Designing a minibinder against bacteriophage Gp15 protein

The target is bacteriophage Gp15 protein, or possibly one domain of it: MIDLFIKGYPTKIKIDNNVYDINCDYKTGIKIILAMEDKELTQSEKNIILLNLLYKEIPKDYIKALEQGVKFLNCGEASIESNTNGVRVYSFVHDSKYIFSAVNKVLNGKLGRGEFIHWWEFFMAFMDMPEDCQMSRIMSFRLRYANGKLSKEELKLYNKYRYIYEIPEELTEVEKYKYDMFMKALNG

The starting design is a 64-residue helical minibinder: MDLEELFRILKFLLKLFKKGIMSPSEIKNIFQQLAQQFGVDKEFEEQLMKFIRKFLYKLEKKKK

A model of the two together, with the target as the first chain:
């Protein structure tokens, strides 16, 4: 039985009848996210990196190990619903100092002191950041930009400070699909 | 697994090392695990590990 109120944050993953130790620190979670965001890695290479970073000893059943590993990274969910409808509003690489500041504030300086922080503890703190912190304002601004809801004055600000607001990575999978369908309609 | 895949993975891990997020021992452990799991022959594994060790030592010495 895995229950946050009884056992706390998980430090092992169960696959069939076996239990596997994992690297459950927040830095491991970030490393895996950075691999998933890397433009030069194939999906197969991303999966290999995930397995090697997460498990102390990789299970023989790679498919189940990968499935359970992704579930762990999503804080126990097979997938996480996004309020952003597929719009990318943050990047651990681009926004690192803003994310660090926001999470450290929620954790009362624990992150800045270098204490051990479980991946779930870190990610839940990130999701619980105050609405008035700088990272929240950036994410809200990006979402409204993507939805066409910025005023003319706000658009001027966005364009003036694109090096802050614009995430310089390629489109998300959802955005790639929408872009491809739009381009097909224009060319077709 | 082929050599191109190994070099792309190494390149990524070295990016994390340069950012101070990844240690040399973590990189060595990952490649040892890969060699065991994907059936890389012993001679290739030994040559790759020698290269990784030398390269990481050079990077560590220049990092100050």
């Amino acid at each position: 039985m895995i229950d946050l109120f009884i056992k706390g944050y998980p430090t092992k993953i169960k696959i069939d009848n076996n239990v596997y130790d994992i690297n459950c620190d927040y830095k491991t979670g970030i490393k895996i996210i950075l691999a998933m965001e890397d433009k030069e890695l194939t999906q197969s290479e991303k999966n290999i990196i995930l397995l090697n970073l997460l498990y102390k000893e990789i299970p023989k059943d790679y498919i189940k190990a990968l499935e359970q590993g992704v579930k762990f990274l999503n804080c126990g969910e097979a997938s996480i619903e996004s309020n952003t409808n597929g719009v990318r509003v943050y990047s651990f690489v681009h926004d690192s100092k803003y994310i660090f500041s926001a999470v450290n504030k929620v954790l009362n300086g624990k992150l800045g002191r270098g204490e051990f922080i479980h991946w779930w503890e870190f990610f839940m703190a990130f999701m619980d950041m105050p609405e008035d912190c700088q990272m929240s304002r950036i994410m809200s601004f990006r979402l409204r930009y993507a939805n066409g809801k910025l005023s003319k004055e706000e658009l001027k600000l966005y364009n003036k400070y694109r090096y802050i607001y614009e995430i310089p990575e390629e489109l998300t999978e959802v955005e790639k699909y929408k872009y491809d369908m739009f381009m097909k309609a224009l060319n077709g | 697994m082929d050599l191109e895949e190994l070099f792309r993975i190494l390149k990524f891990l070295l990016k994390l090392f340069k950012k101070g997020i990844m240690s040399p021992s973590e990189i060595k452990n990952i490649f040892q695990q890969l060699a065991q799991q994907f059936g890389v022959d012993k001679e290739f594994e030994e040559q790759l590990m020698k290269f990784i060790r030398k390269f990481l030592y050079k990077l560590e010495k220049k990092k100050k």

The site has a hydrophobic middle, formed by target Leu34, Ala35, Leu41, Ile48, Ile49 and Leu53, bordered by target Lys31, Asp38, Glu40, Glu45 and Asn52. The binder meets it with its first two helices and the loop between them. Every binding verdict here comes from a prediction, and the structures too are computed rather than measured. Each candidate is made from, and compared with, the best design so far, which I call the reference.

What is modeled first is F38G, which removes a ring in the binder's second helix that rests on target Ile48. It appears to leave predicted binding unaffected, so the reference stays. Gly38 makes no lasting contact, while binder Gln37 gains a hydrogen bond to target Asn52. Either the ring contributes little or the new bond offsets its loss.

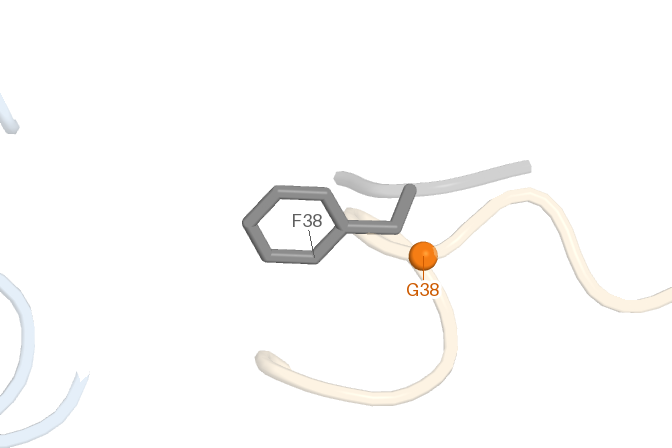
F38G, with the old binder laid onto the new pose, the old side chain gray and the new residue orange; target residues, blue in close-ups, are too distant to draw here. Only one of the repeated predictions is pictured each time, with dashes for its possible hydrogen bonds; the text follows the consensus of the predictions, so the two can differ.

Let's talk about K19L with I21D. Binder Lys19 grazes target Val93, and Ile21, in the binder's loop, lies against target Lys31. The pair is predicted to hurt binding and is dropped. Asp21 stays against Lys31 and adds a backbone hydrogen bond, but the pose shifts and binder Leu16 loses target Leu34. Leu19 still only grazes Val93. A carboxylate may be costly to shield from water here, even beside a lysine, though neither edit is isolated.

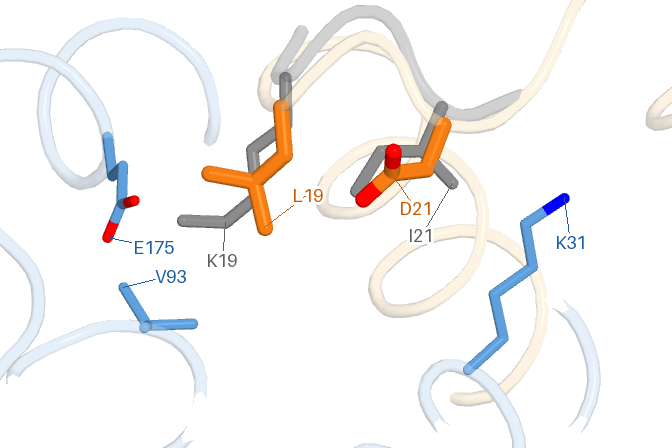
I21D and K19L with target Lys31, Val93 and Glu175, the old binder laid onto the new pose.

For this binder, F12E with L34I alters Phe12, which nestles among target Leu34, Ala35, Asp38, Leu41 and Ile49, and the binder's own Leu34, which touches target Asn52. Predicted binding suffers severely, and the reference stands. No reliable pose emerges. F12E is the likelier cause, since it puts a negative charge into a mostly hydrophobic pocket beside an aspartate.

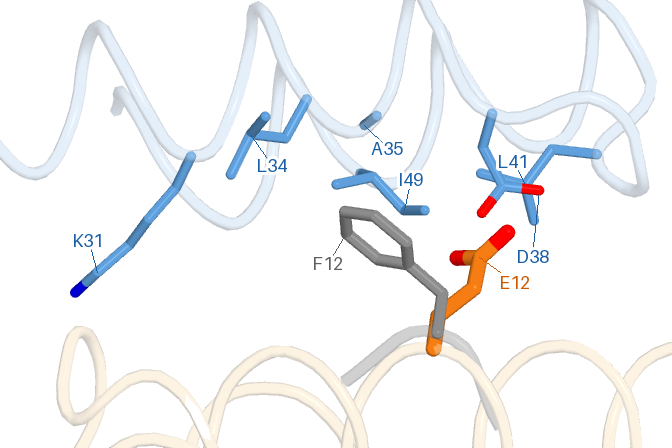
F12E laid onto the earlier pose, with target Lys31, Leu34, Ala35, Asp38, Leu41 and Ile49.

The next candidate combines I21Q, at the loop contact with target Lys31, and Q37V, at a second-helix glutamine that skims target Asn52, Ile58 and Tyr62. It appears to impair modeled binding greatly and is discarded. There is no trustworthy pose to interpret. Position 21 may dislike polar side chains, but valine is also a poor helix former and cannot hydrogen bond through its side chain.

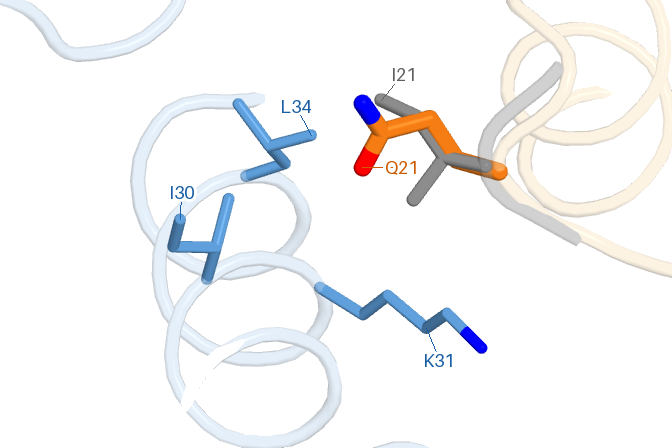
I21Q with target Ile30, Lys31 and Leu34.

Now consider K11L, which replaces a first-helix lysine that forms a salt bridge with target Glu40. It doesn't appreciably change predicted binding, so Lys11 stays. Leu11 only brushes target Tyr179, but binder Phe7 gains contacts with target Tyr179 and Phe182, and binder Leu10 also reaches Phe182. That packing may compensate for the lost bridge.

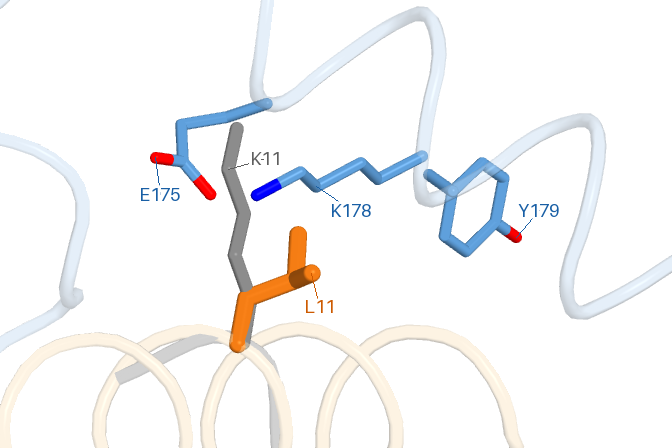
K11L with target Glu175, Lys178 and Tyr179, the old binder laid onto the new pose.

In the same helix, E5D shortens a glutamate that presses against target Glu45, a like charge. This helps predicted binding and becomes the reference. Asp5 still touches Glu45, and the two charges remain close, so the contacts don't explain the gain. A shorter side chain might ease the repulsion.

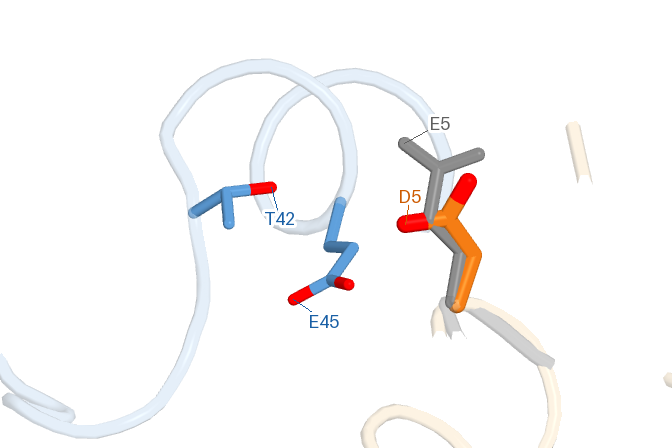
E5D with target Thr42 and Glu45, the old binder laid onto the new pose.

What is modeled in this case is K19I, I21L and L34I together. In the reference, binder Lys19 rests on target Val93, binder Ile21 makes a backbone hydrogen bond to target Lys31, and binder Leu34 meets target Asn52. The trio appears to enhance predicted binding and is carried forward. In a shifted pose, Ile19 keeps Val93, Leu21 retains the hydrogen bond while packing against target Lys27 and Lys31, and Ile34 adds target Ile48. Lysine's long hydrocarbon stem plausibly suits a leucine neighbor, though no single edit can take the credit. Since L34I is tolerated here, F12E looks more responsible for the earlier collapse.

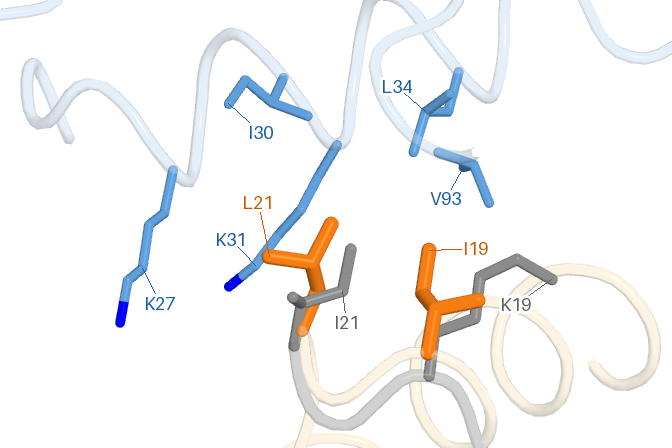
I21L and K19I with target Lys27, Ile30, Lys31, Leu34 and Val93.

Let's look at M1K, L16I and L21A. Binder Met1 touches target Ile48, Leu16 covers target Lys31 and Leu34, and Leu21 holds the two target lysines. Predicted binding is essentially unchanged, and none is kept. Lys1 has no stable partner, Ile16 preserves both contacts, and Ala21 hardly reaches Lys31. Binder Leu14 and Phe55 now meet target Phe182, and binder Phe51 meets target Leu186, perhaps balancing the losses.

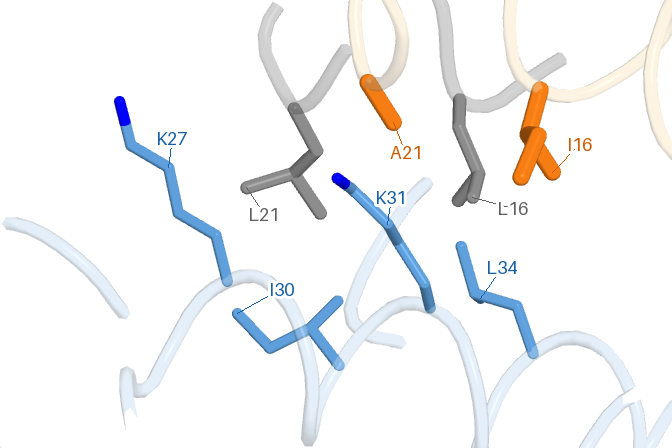
L16I and L21A with target Lys27, Ile30, Lys31 and Leu34.

For this binder, D5Y with M22G changes the aspartate beside target Glu45 and a loop methionine lying on target Lys31. The pair hinders predicted binding and is dropped. Tyr5 touches target Ser44 and Glu45, hydrogen bonding to the serine, while Gly22 loses contact. Binder Ile9 also leaves target Ile48, and binder Leu16 leaves target Leu34. The new bond may be outweighed by lost packing or a floppier loop.

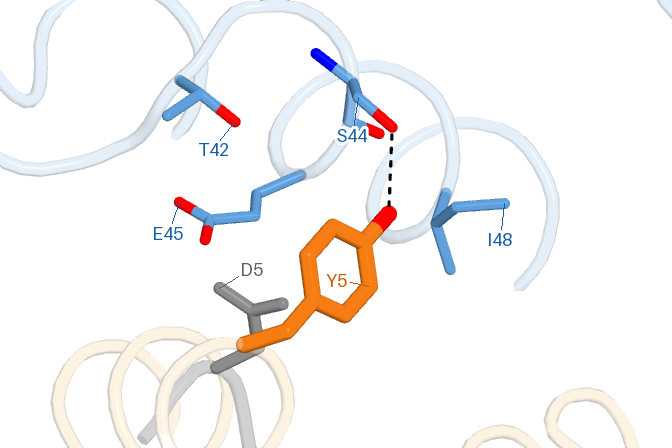
D5Y with target Thr42, Ser44, Glu45 and Ile48.

Modeled next is F38Y, adding a hydroxyl to the binder ring on target Ile48. It appears to leave predicted binding unaffected, so the reference holds. Tyr38 keeps the same contact. Together with the glycine result, this suggests a permissive position.

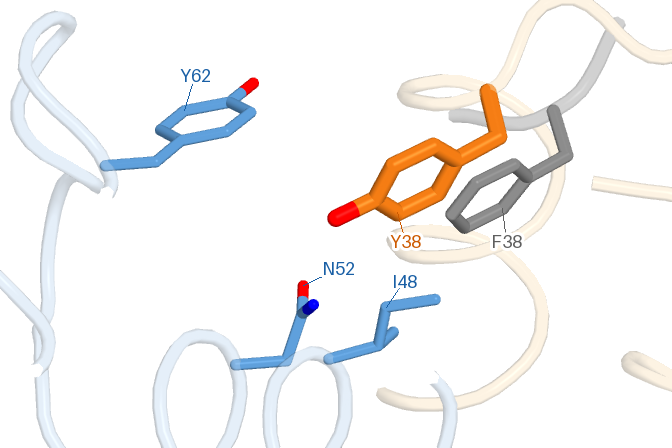
F38Y with target Ile48, Asn52 and Tyr62.

Let's talk about K15V with L16Q, both in the first helix. Lys15 forms salt bridges with target Asp38 and Glu40 and touches target Leu171, while Leu16 sits on target Lys31 and Leu34. The combination hurts computed binding and is set aside. Val15 makes neither bridge, Gln16 only skims the leucine's partners, and binder Phe12 loses target Asp38. Giving up both charge pairing and hydrophobic packing beside the Phe12 pocket probably explains it, in unknown shares.

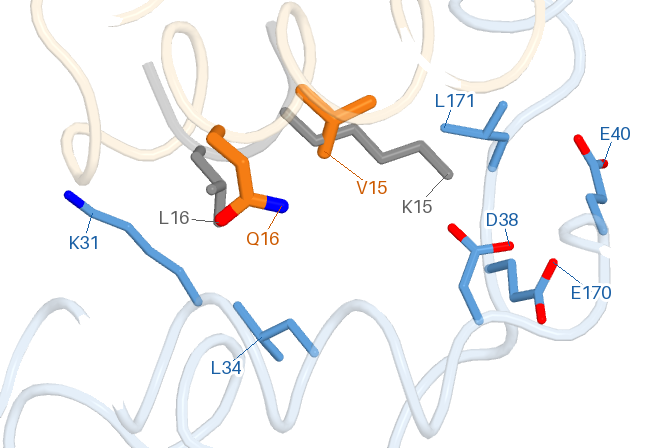
K15V and L16Q with target Lys31, Leu34, Asp38, Glu40, Glu170 and Leu171.

Another candidate carries K11L, F12L and Y57E. Binder Lys11 pairs with target Glu40 and touches target Tyr179, Phe12 fills its pocket, and Tyr57, in the binder's third helix, has no persistent target contact. The set hinders predicted binding and is not kept. Leu11 retains only Tyr179, Leu12 no longer reaches target Leu34, and binder Lys15 loses its bridge to Glu40. Because K11L alone was neutral in an earlier reference, I suspect the underfilled pocket, although the other edits could contribute.

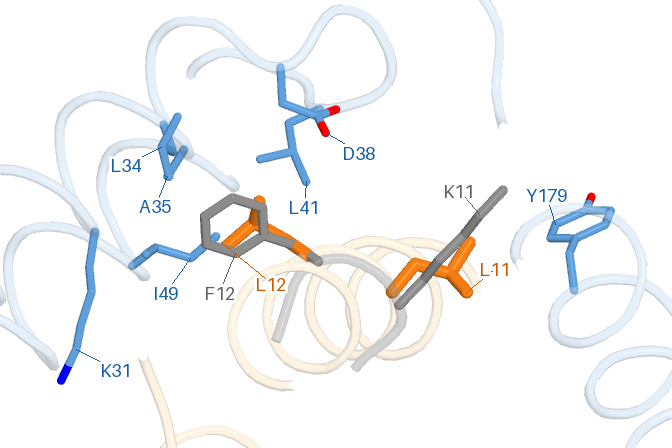
F12L and K11L with target Lys31, Leu34, Ala35, Asp38, Leu41, Ile49 and Tyr179.

What is modeled here is R8Y, K11D and I30Y. Binder Arg8 and Lys11 form salt bridges with target Glu45 and Glu40 respectively, and Ile30, in the binder's second helix, leans on target Leu53. Predicted binding is drastically impaired, so the reference remains. No dependable pose results. Removing two positive charges and adding a negative one opposite an acidic patch is a plausible cause, and Tyr30 may also be too bulky.

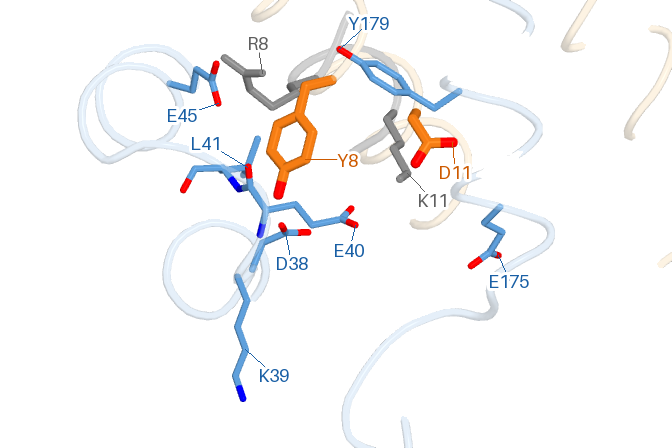
R8Y and K11D laid onto the earlier pose, with target Asp38, Lys39, Glu40, Leu41, Glu45, Glu175 and Tyr179.

Take F38L with R53D. Binder Phe38 rests on target Ile48, while Arg53, in the binder's third helix, makes no sustained target contact. The pair is predicted to help binding and becomes the reference. Leu38 only grazes Ile48, Asp53 finds no partner, and binder Ile9 loses Ile48, so the contacts offer no explanation. Either edit could be responsible.

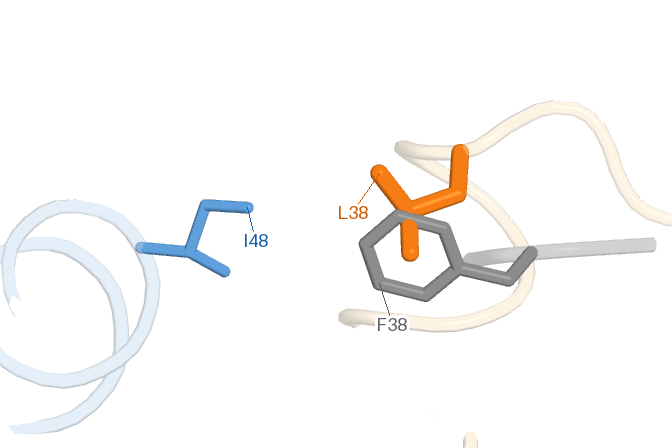
F38L with target Ile48.

For this binder, K58F, at a third-helix lysine with no regular target partner, is predicted to be binding-neutral and is not adopted. Phe58 doesn't engage the target either, which presumably leaves its ring nothing to contribute.

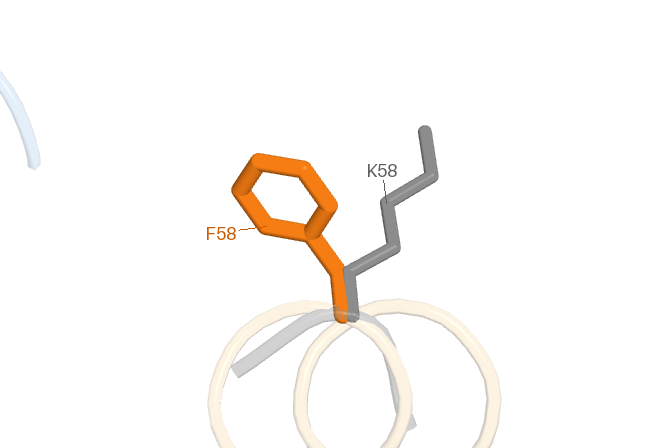
K58F, the old binder laid onto the new pose, with no target residue near enough to draw.

Modeled now is Q37R with K58F. Binder Gln37 hydrogen bonds to target Asn52, and Lys58 lies off the interface. The pair appears to impair predicted binding and is dropped. Arg37 rests on target Ile58 instead, and Phe58 remains unengaged. Binder Gln33 also loses its bond to Asn52 and Leu21 loses target Lys27, although Ile9 regains target Ile48. With K58F neutral alone, Q37R is the probable cause, likely through disrupting the bonds around Asn52.

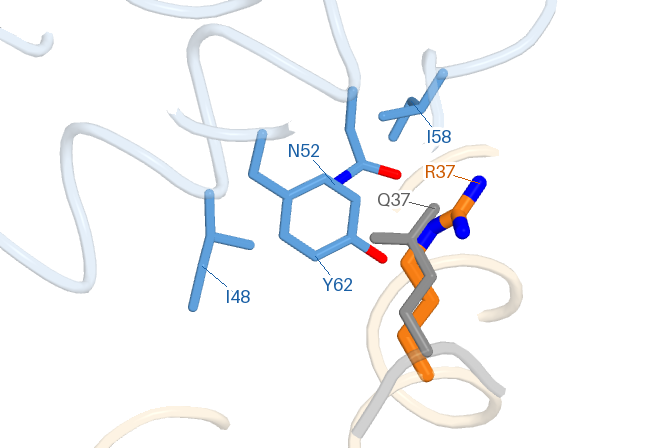
Q37R with target Ile48, Asn52, Ile58 and Tyr62.

The best design overall carries E5D, K19I, I21L, L34I, F38L and R53D. It has a confidently modeled interface and is predicted to bind far better than the start: MDLEDLFRILKFLLKLFKIGLMSPSEIKNIFQQIAQQLGVDKEFEEQLMKFIDKFLYKLEKKKK

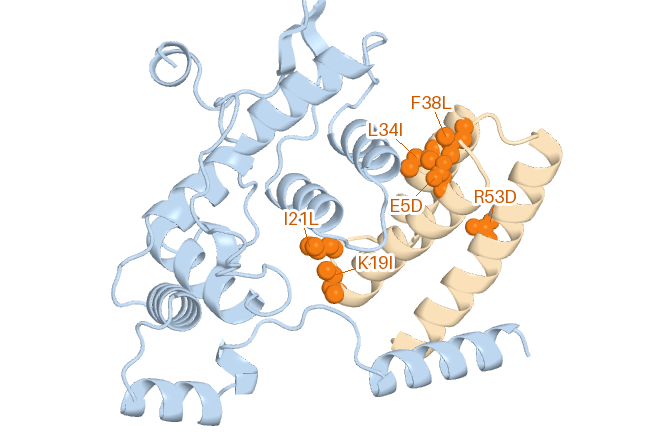
The whole final complex, target pale blue and binder pale orange, with side chains that differ from the start as orange spheres.

The predictions favor a large hydrophobic anchor at binder position 12, where phenylalanine fares best among the residues tried, flanked by aliphatic side chains at 9 and 16. Around it, binder Arg8, Lys11 and Lys15 pair with target Glu45, Glu40 and Asp38, though Lys11 alone appears replaceable. At position 5, aspartate is preferred to glutamate.

They also favor nonpolar residues around the binder's loop, with Ile19 on target Val93 and Leu21 against target Lys27 and Lys31. In the binder's second helix, Ile30 and Ile34 cover target Leu53 and Ile48, while Gln33 and Gln37 hydrogen bond to target Asn52. Binder positions 38 and 58 look tolerant. The things to avoid, judging mostly from combined edits, are a charged or smaller residue at 12, polar residues at 16 or 21, arginine at 37, and stripping the positive charges that face the target's acidic rim.